Mutations in a minibinder designed against a bacterial PTS subunit IIA

The target is PTS glucose transporter subunit IIA from Lactobacillus sp. ESL0261.

Target sequence: MTFSTPAAGVVLPLEDVADSVFASKSMGEGFAVKPSEGSIYAPVSGKVTMLAETKHGIGITTNNGLEVLIHLGIDTVELKGNPFKLFIKKDDEVVTGQKIAFMDIKQVKDSGKDPTVIVVITNSKDKVKNVKYTLTNKSAADFDEIMSVQL

Starting binder sequence: MKKETMIEVLPKFFEKHEKNGEKVSSAFNILIEMAYHAGLLPEQIANRVKNEKIRKKLLELLEKKYKELQ

Predicted structure:
């Protein structure tokens, strides 16, 4: 099963994310992107099963039971949703590469926050046997494959 | 995410951040929302912390966040 980039930008391993809970993989296996553009796309197909109250978190559950969290920026809950526009609602079905949100990167940076987009499989310890990275420490264009997982 | 993982991760990282004087991480806020929607009680999470001062702070934080989500 493959994960596409949620945004154009520089792909980082989770270990390099400036948040110790994500970086330690305590939230699961995944990757991050320092975005160059504000359009946010679904990294996988599935059902929208969670939306954070302040719009900085999107949960997608895949047909094979992976629970995928897309987290928009670091400490961005403090911005009260102002930089974010969501194009989806809970229970929507999405397909890989579908535009699901917009993040105003300038507003995030002007507020002193990191706009890094984080993708984690929150049940990876139970569901994922192996992870392979297609891209790391390189620029990704829209829809580039970043990671594949074996169930 | 399993409830047991949330009960393990939330108090562990809260205690570490309190000891180091750091802010509650961004991942922490998402975990709290997940725990709320999973039906976990604040006490189920906070009671994993042995230090009384830190446990009370975590309990107060969880109760505040849960009230905001209602």
């Amino acid at each position: 099963m493959t994960f596409s980039t949620p945004a154009a930008g520089v792909v980082l391993p989770l270990e390099d994310v400036a948040d110790s809970v994500f970086a330690s993989k305590s939230m699961g296996e995944g990757f991050a992107v320092k975005p160059s553009e504000g359009s946010i796309y679904a990294p996988v197909s599935g059902k929208v099963t969670m939306l954070a109250e302040t719009k900085h978190g999107i949960g997608i559950t895949t047909n094979n039971g992976l629970e995928v969290l897309i987290h928009l920026g670091i400490d961005t809950v403090e911005l009260k949703g102002n930089p974010f526009k969501l194009f989806i609602k809970k229970d929507d079905e999405v397909v890989t590469g579908q535009k699901i949100a917009f993040m105003d990167i300038k507003q995030v940076k002007d507020s002193g926050k990191d706009p890094t987009v984080i993708v984690v499989i929150t049940n990876s310890k139970d569901k994922v046997k192996n992870v392979k990275y297609t891209l790391t420490n390189k620029s990704a264009a829209d829809f580039d494959e970043i990671m594949s997982v074996q169930l | 995410m399993k409830k047991e993982t949330m009960i393990e991760v939330l108090p562990k990282f809260f205690e570490k951040h309190e000891k180091n004087g750091e802010k509650v991480s961004s991942a922490f806020n998402i975990l709290i929302e997940m725990a709320y929607h999973a039906g976990l009680l604040p006490e189920q999470i906070a009671n994993r912390v042995k230090n009384e001062k830190i446990r009370k702070k975590l309990l107060e934080l969880l109760e505040k966040k849960y009230k905001e989500l209602q």

All structures and effects on binding described here are computed predictions, not measurements.

With the starting design as the template, the first mutant changes S to I at position 26, and it ranks worse. In helix 2 of the binder, S26 forms hydrogen bonds with target H71 and the backbone of target D75. Isoleucine keeps a backbone hydrogen bond to target D19 and adds contact with target F22, but loses the bonds to H71 and D75. The added nonpolar surface apparently cannot make up for the missing hydroxyl.

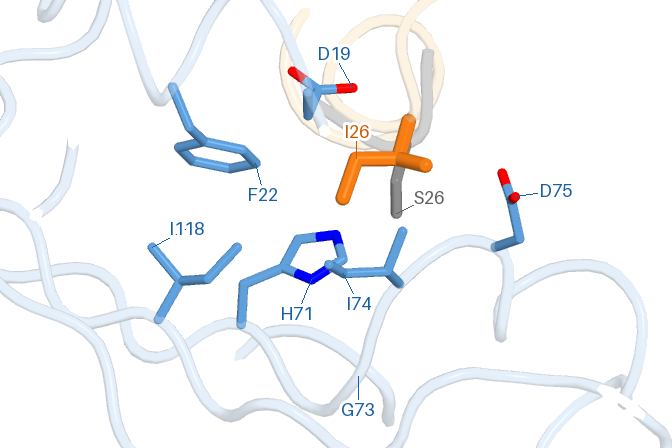
S to I at position 26, with the old side chain in gray, the new one in orange and target residues, including D19, F22, H71 and D75, in blue. In every panel, a dashed line is a polar contact in that particular model; the description keeps to bonds found in a majority of the models.

Changing F to K at position 13 is predicted to diminish binding greatly. From helix 1, the phenyl ring rests against target S20, V21 and S26. Lysine still reaches V21 and forms a hydrogen bond with target S24, but leaves the other two serines, and binder L69 loses contact with target E53. A flexible, charged chain is probably a poor substitute for a ring over this uncharged patch.

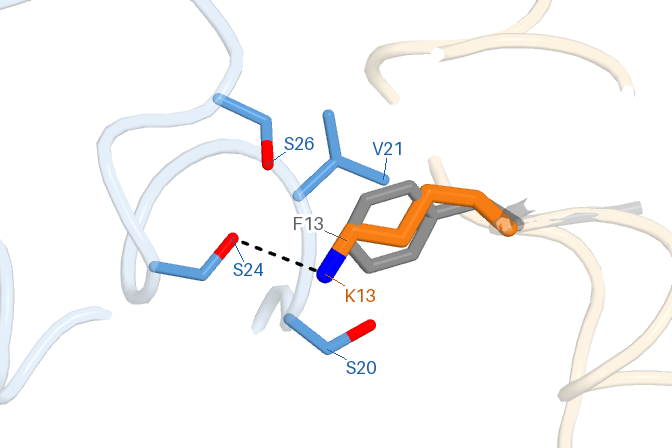
F to K at position 13, beside target S20, V21, S24 and S26.

A mutant with K to T at position 2 ranks worse. K2, in the binder's N-terminal loop, lies along target D126 and forms a salt bridge with it. Threonine is short and neutral and only grazes the aspartate, so the lost charge pair is the likely cost.

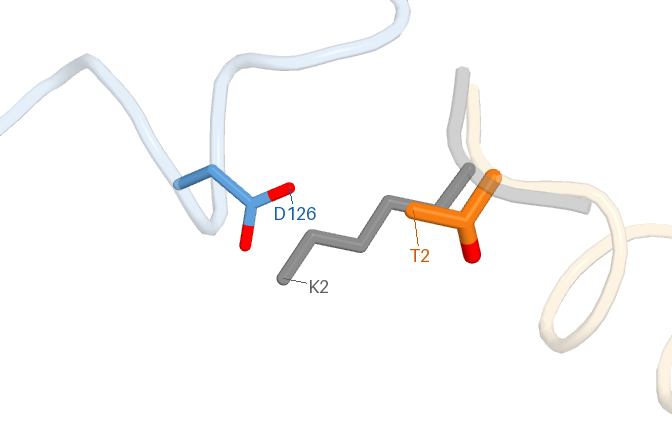
K to T at position 2, near target D126.

The mutation M to A at position 34 ranks far worse. M34 extends from helix 2 to target T122, whereas alanine makes no lasting contact with the target. Removing the long, nonpolar side chain presumably leaves a gap in the interface.

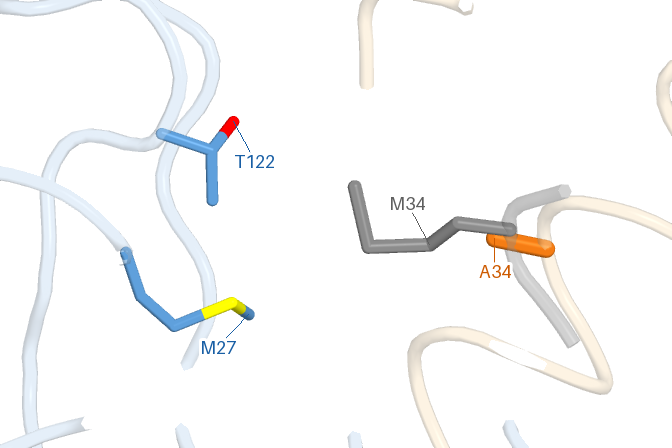
M to A at position 34, with target M27 and T122.

Replacing A with G at position 27 is predicted to boost binding, and this mutant becomes the template. The alanine, in helix 2, touches target V21 and F22. Glycine gives up those contacts, and its backbone forms a hydrogen bond with target D19. Binder M34 also gains contact with target M27, while binder S26 and N29 ease away from target D75 and V77, respectively. Although glycine usually destabilizes a helix, here it may let the backbone settle closer to the target.

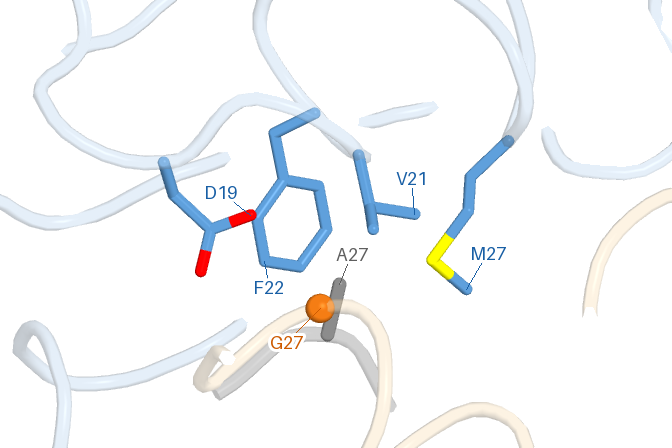
A to G at position 27, among target D19, V21, F22 and M27.

On the new template, F to I at position 13 ranks worse. Of the target residues that the ring covers, isoleucine retains only V21. The modelled complex also loses the salt bridges from binder K2 to target D126 and from binder K23 to target E78, along with the contact between binder V9 and target S26. Hydrophobicity alone does not seem to be enough here.

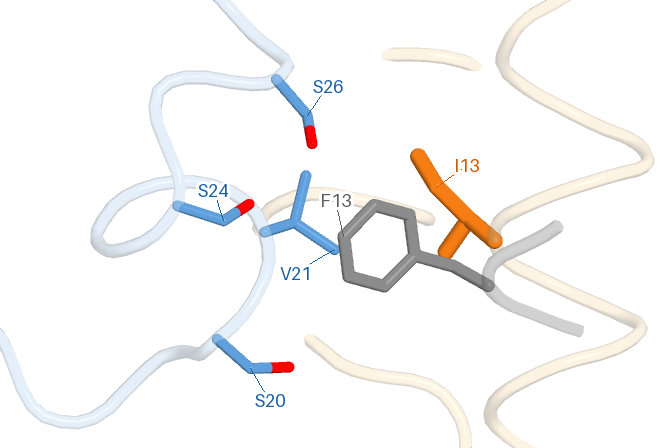
F to I at position 13, shown with target S20, V21, S24 and S26.

F to L at position 13 is also predicted to diminish binding. Leucine reaches target V21 and S26 but not S20, and binder K2 and V9 again lose their salt bridge and contact, respectively. In helix 2, binder I30 trades target M27 for H56. The two aliphatic substitutions suggest that a branched chain fits this surface less well than a flat ring.

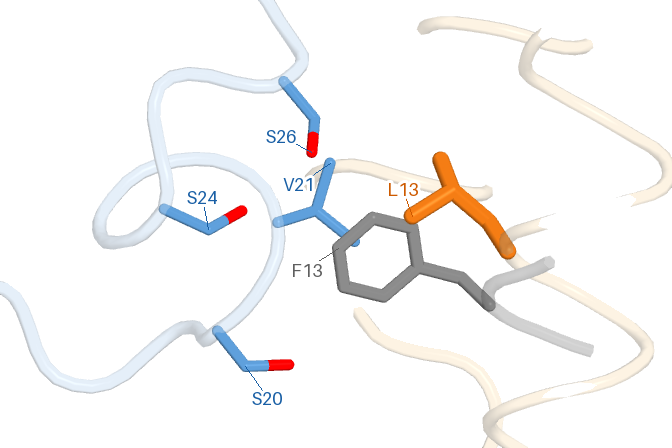
F to L at position 13, facing target S20, V21, S24 and S26.

The next mutant combines T to R at position 5 with H to R at position 37. It ranks better, and both mutations enter the template. H37, in helix 2, has no stable contact with the target, whereas R37 lies against target M50 and forms a salt bridge with target E53. In helix 1, T5 only brushes target S26, and R5 sits near the like charge of target K125. Binder M1 loses contact with target M27. The salt bridge is the most evident explanation for the gain, but neither mutation is tested alone.

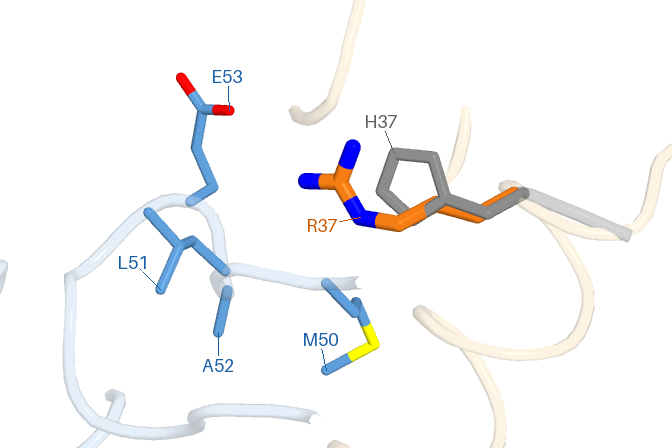
H to R at position 37, alongside target M50, L51, A52 and E53.

With L to A at position 31, the binder ranks worse. Both side chains touch target M27 from helix 2, so the difference may lie in how well they fill the space. Binder V9 and F13 lose contact with target S26 and S20, respectively, and binder S26 exchanges its hydrogen bond to target H71 for one to D75. Binder K23 gains a salt bridge to target D75, without offsetting the change. Leucine may help to hold neighboring parts of the interface in place.

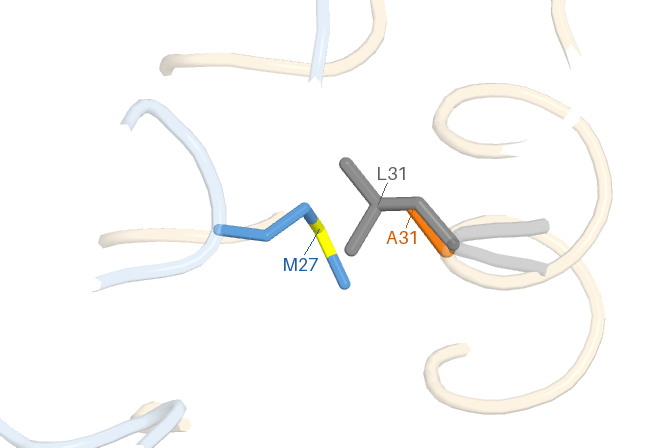
L to A at position 31, next to target M27.

Substituting F with H at position 13 leaves predicted binding essentially unchanged, and the template keeps F13. Histidine misses target S20 but touches V21 and S26, and forms a hydrogen bond with the latter. Since leucine reaches the same residues and ranks worse, the flat ring, perhaps aided by the hydrogen bond, seems to account for this tolerance.

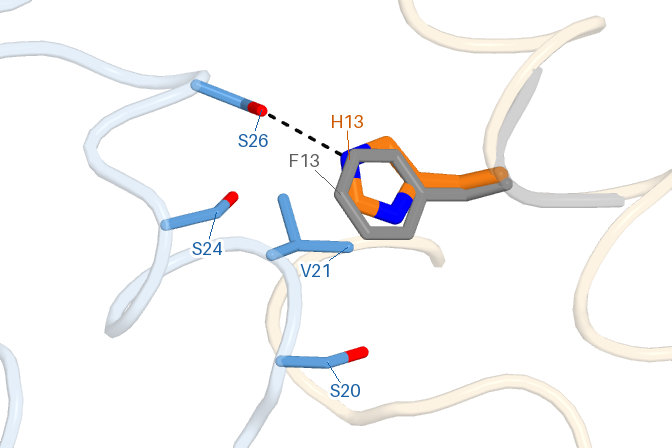
F to H at position 13, with target S20, V21, S24 and S26.

V to I at position 9 ranks level with the template and is not retained. Either side chain contacts target S26 from helix 1, while target M27 gains contact with binder M1 and loses it with binder I30. The extra methylene group appears to fit without adding anything useful.

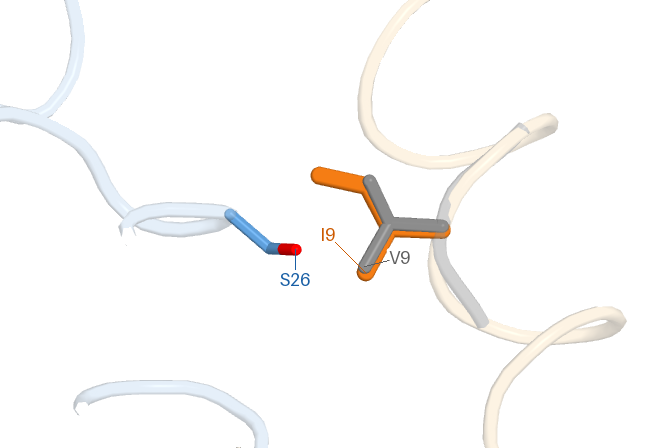
V to I at position 9, beside target S26.

Mutating R to P at position 5 is predicted to diminish binding sharply. Proline makes no persistent contact with the target, and it removes the positive charge near target K125. Relieving that repulsion would be expected to help, so the contacts do not readily explain the result. Proline lacks a backbone amide hydrogen and may distort helix 1.

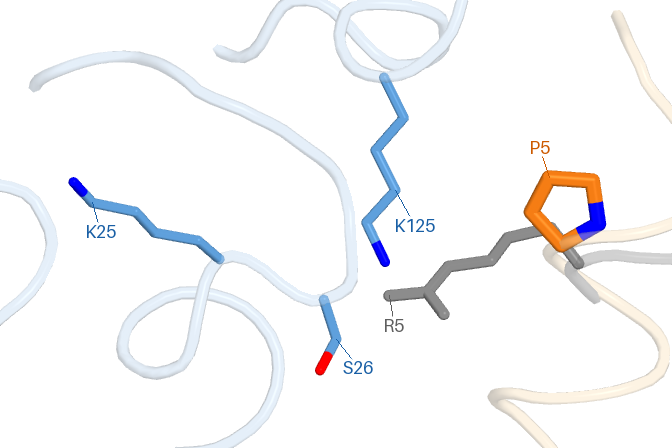
R to P at position 5, near target K25, S26 and K125.

A double mutant, S to I at position 26 and L to G at position 31, ranks far worse. I26 spreads over more of the target, including F22 and V77, but loses the hydrogen bonds to target H71 and D75. G31 scarcely reaches target M27, and binder I30 shifts from that methionine to target F22. The two effects cannot be separated here, although the earlier single mutants suggest that both losing the hydroxyl and shortening residue 31 are costly.

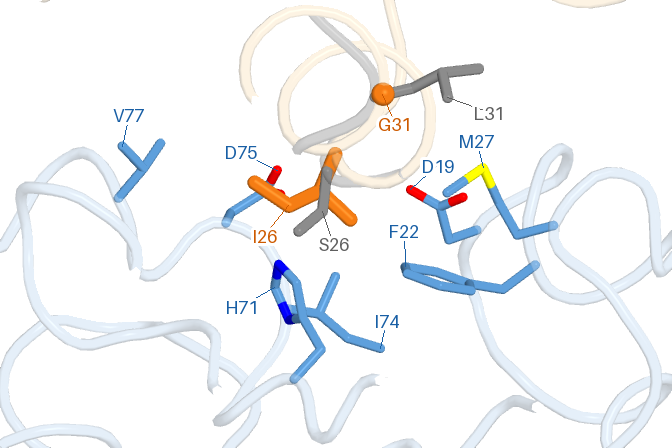
S to I at position 26 and L to G at position 31, amid target D19, F22, M27, H71, I74, D75 and V77.

Predicted binding is greatly diminished by G to V at position 27. Valine contacts target V21, F22 and M27, but the backbone hydrogen bonds from binder positions 26 and 27 to target D19 both disappear. Binder S26 also loses contact with target I74. Together with the preference for glycine over alanine, this suggests that a side chain here props helix 2 away from D19.

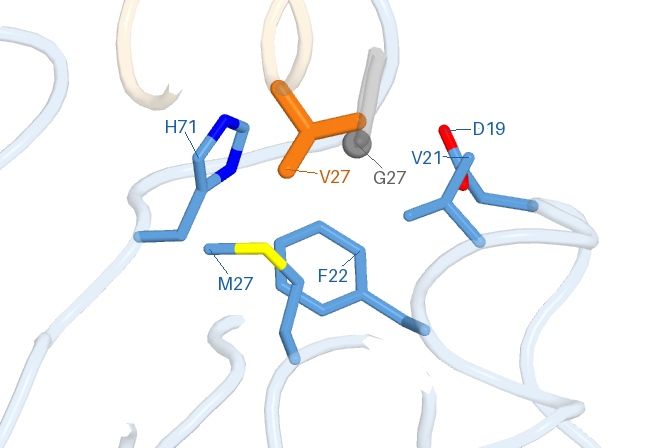
G to V at position 27, surrounded by target D19, V21, F22, M27 and H71.

The mutant carrying H to F at position 17 ranks better and becomes the template. This helix 1 position lies at the edge of the interface, where histidine skims target S20 and phenylalanine skims S20 and V21. Farther away, binder R37 gains a hydrogen bond to the backbone of target L51. The faint local contacts do not explain the gain well, and the effect may be indirect.

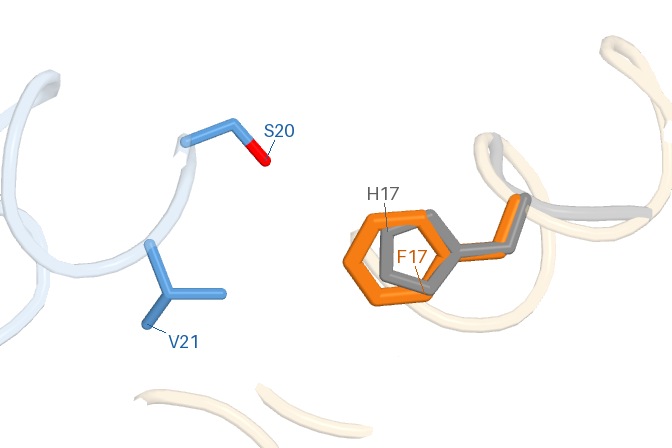
H to F at position 17, near target S20 and V21.

Exchanging L for M at position 31 makes no appreciable difference to the ranking, so L31 stays. Methionine preserves the contact with target M27. Binder M1 and E33 gain contact with target M27 and M50, respectively, while binder I30 loses target M27 and H56. Given the result with alanine, a sizeable nonpolar side chain seems to matter more than its exact shape.

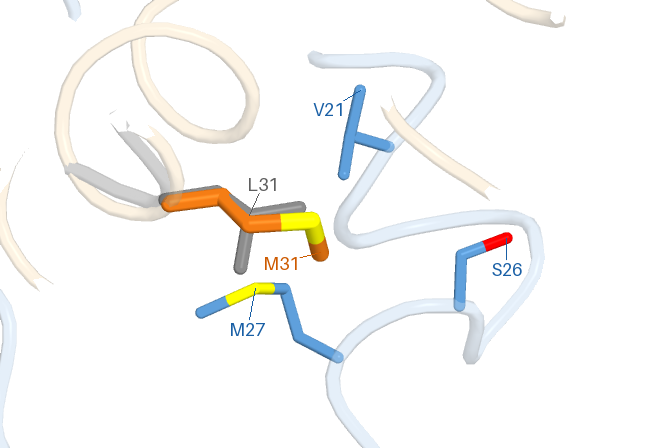
L to M at position 31, with target V21, S26 and M27.

Pairing R to K at position 5 with N to E at position 29 gives a ranking similar to the template's, and neither mutation is kept. In this template, R5 lies against target K125 and forms a hydrogen bond with the backbone of target S26. Lysine loses both interactions but remains near the charge of K125. In helix 2, asparagine and glutamate alike make only marginal contact with target V77. The arginine's contacts may be dispensable, although opposing effects of the two mutations cannot be excluded.

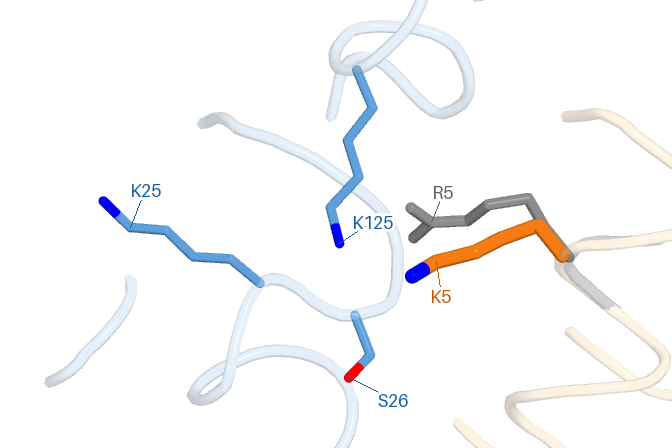
R to K at position 5, beside target K25, S26 and K125.

The best design overall carries T to R at position 5, H to F at position 17, A to G at position 27 and H to R at position 37. It ranks far better than the starting design, and its interface is predicted with confidence.

Final binder sequence: MKKERMIEVLPKFFEKFEKNGEKVSSGFNILIEMAYRAGLLPEQIANRVKNEKIRKKLLELLEKKYKELQ

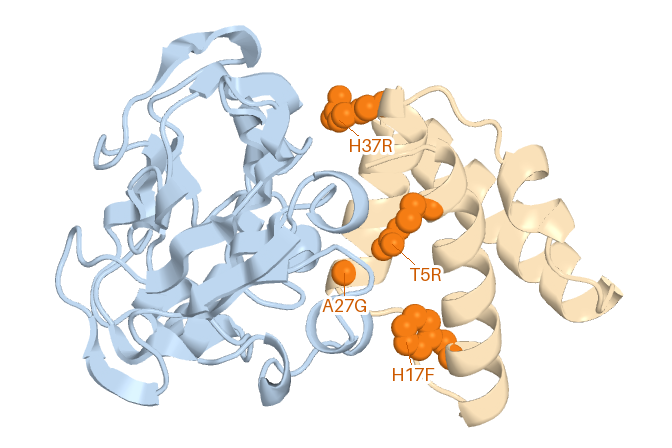
The final complex, with the target in pale blue, the binder in pale orange and side chains that differ from the starting design as orange spheres.

For this target, the predictions favor a binder whose helix 2 approaches closely, with serine at position 26 to hydrogen bond near target D75 and glycine at position 27 to bring the backbone to target D19. Sizeable nonpolar side chains follow: leucine or methionine at position 31 against target M27, and methionine at position 34 against target M27, M50 and T122. Binder I30, never mutated, contacts target M27, M50, H56, L69 and H71.

In helix 1, the predictions favor a flat ring at position 13 over target V21 and S26, valine or isoleucine at position 9, and phenylalanine over histidine at position 17. Positive charges suit the target's acidic residues, with binder K2 meeting target D126 and binder R37 meeting target E53, although the benefit of R37 is seen only together with R5. The predictions disfavor proline at position 5, lysine or branched aliphatic residues at 13, isoleucine at 26, added bulk at 27, and shortened side chains at 2, 31 and 34.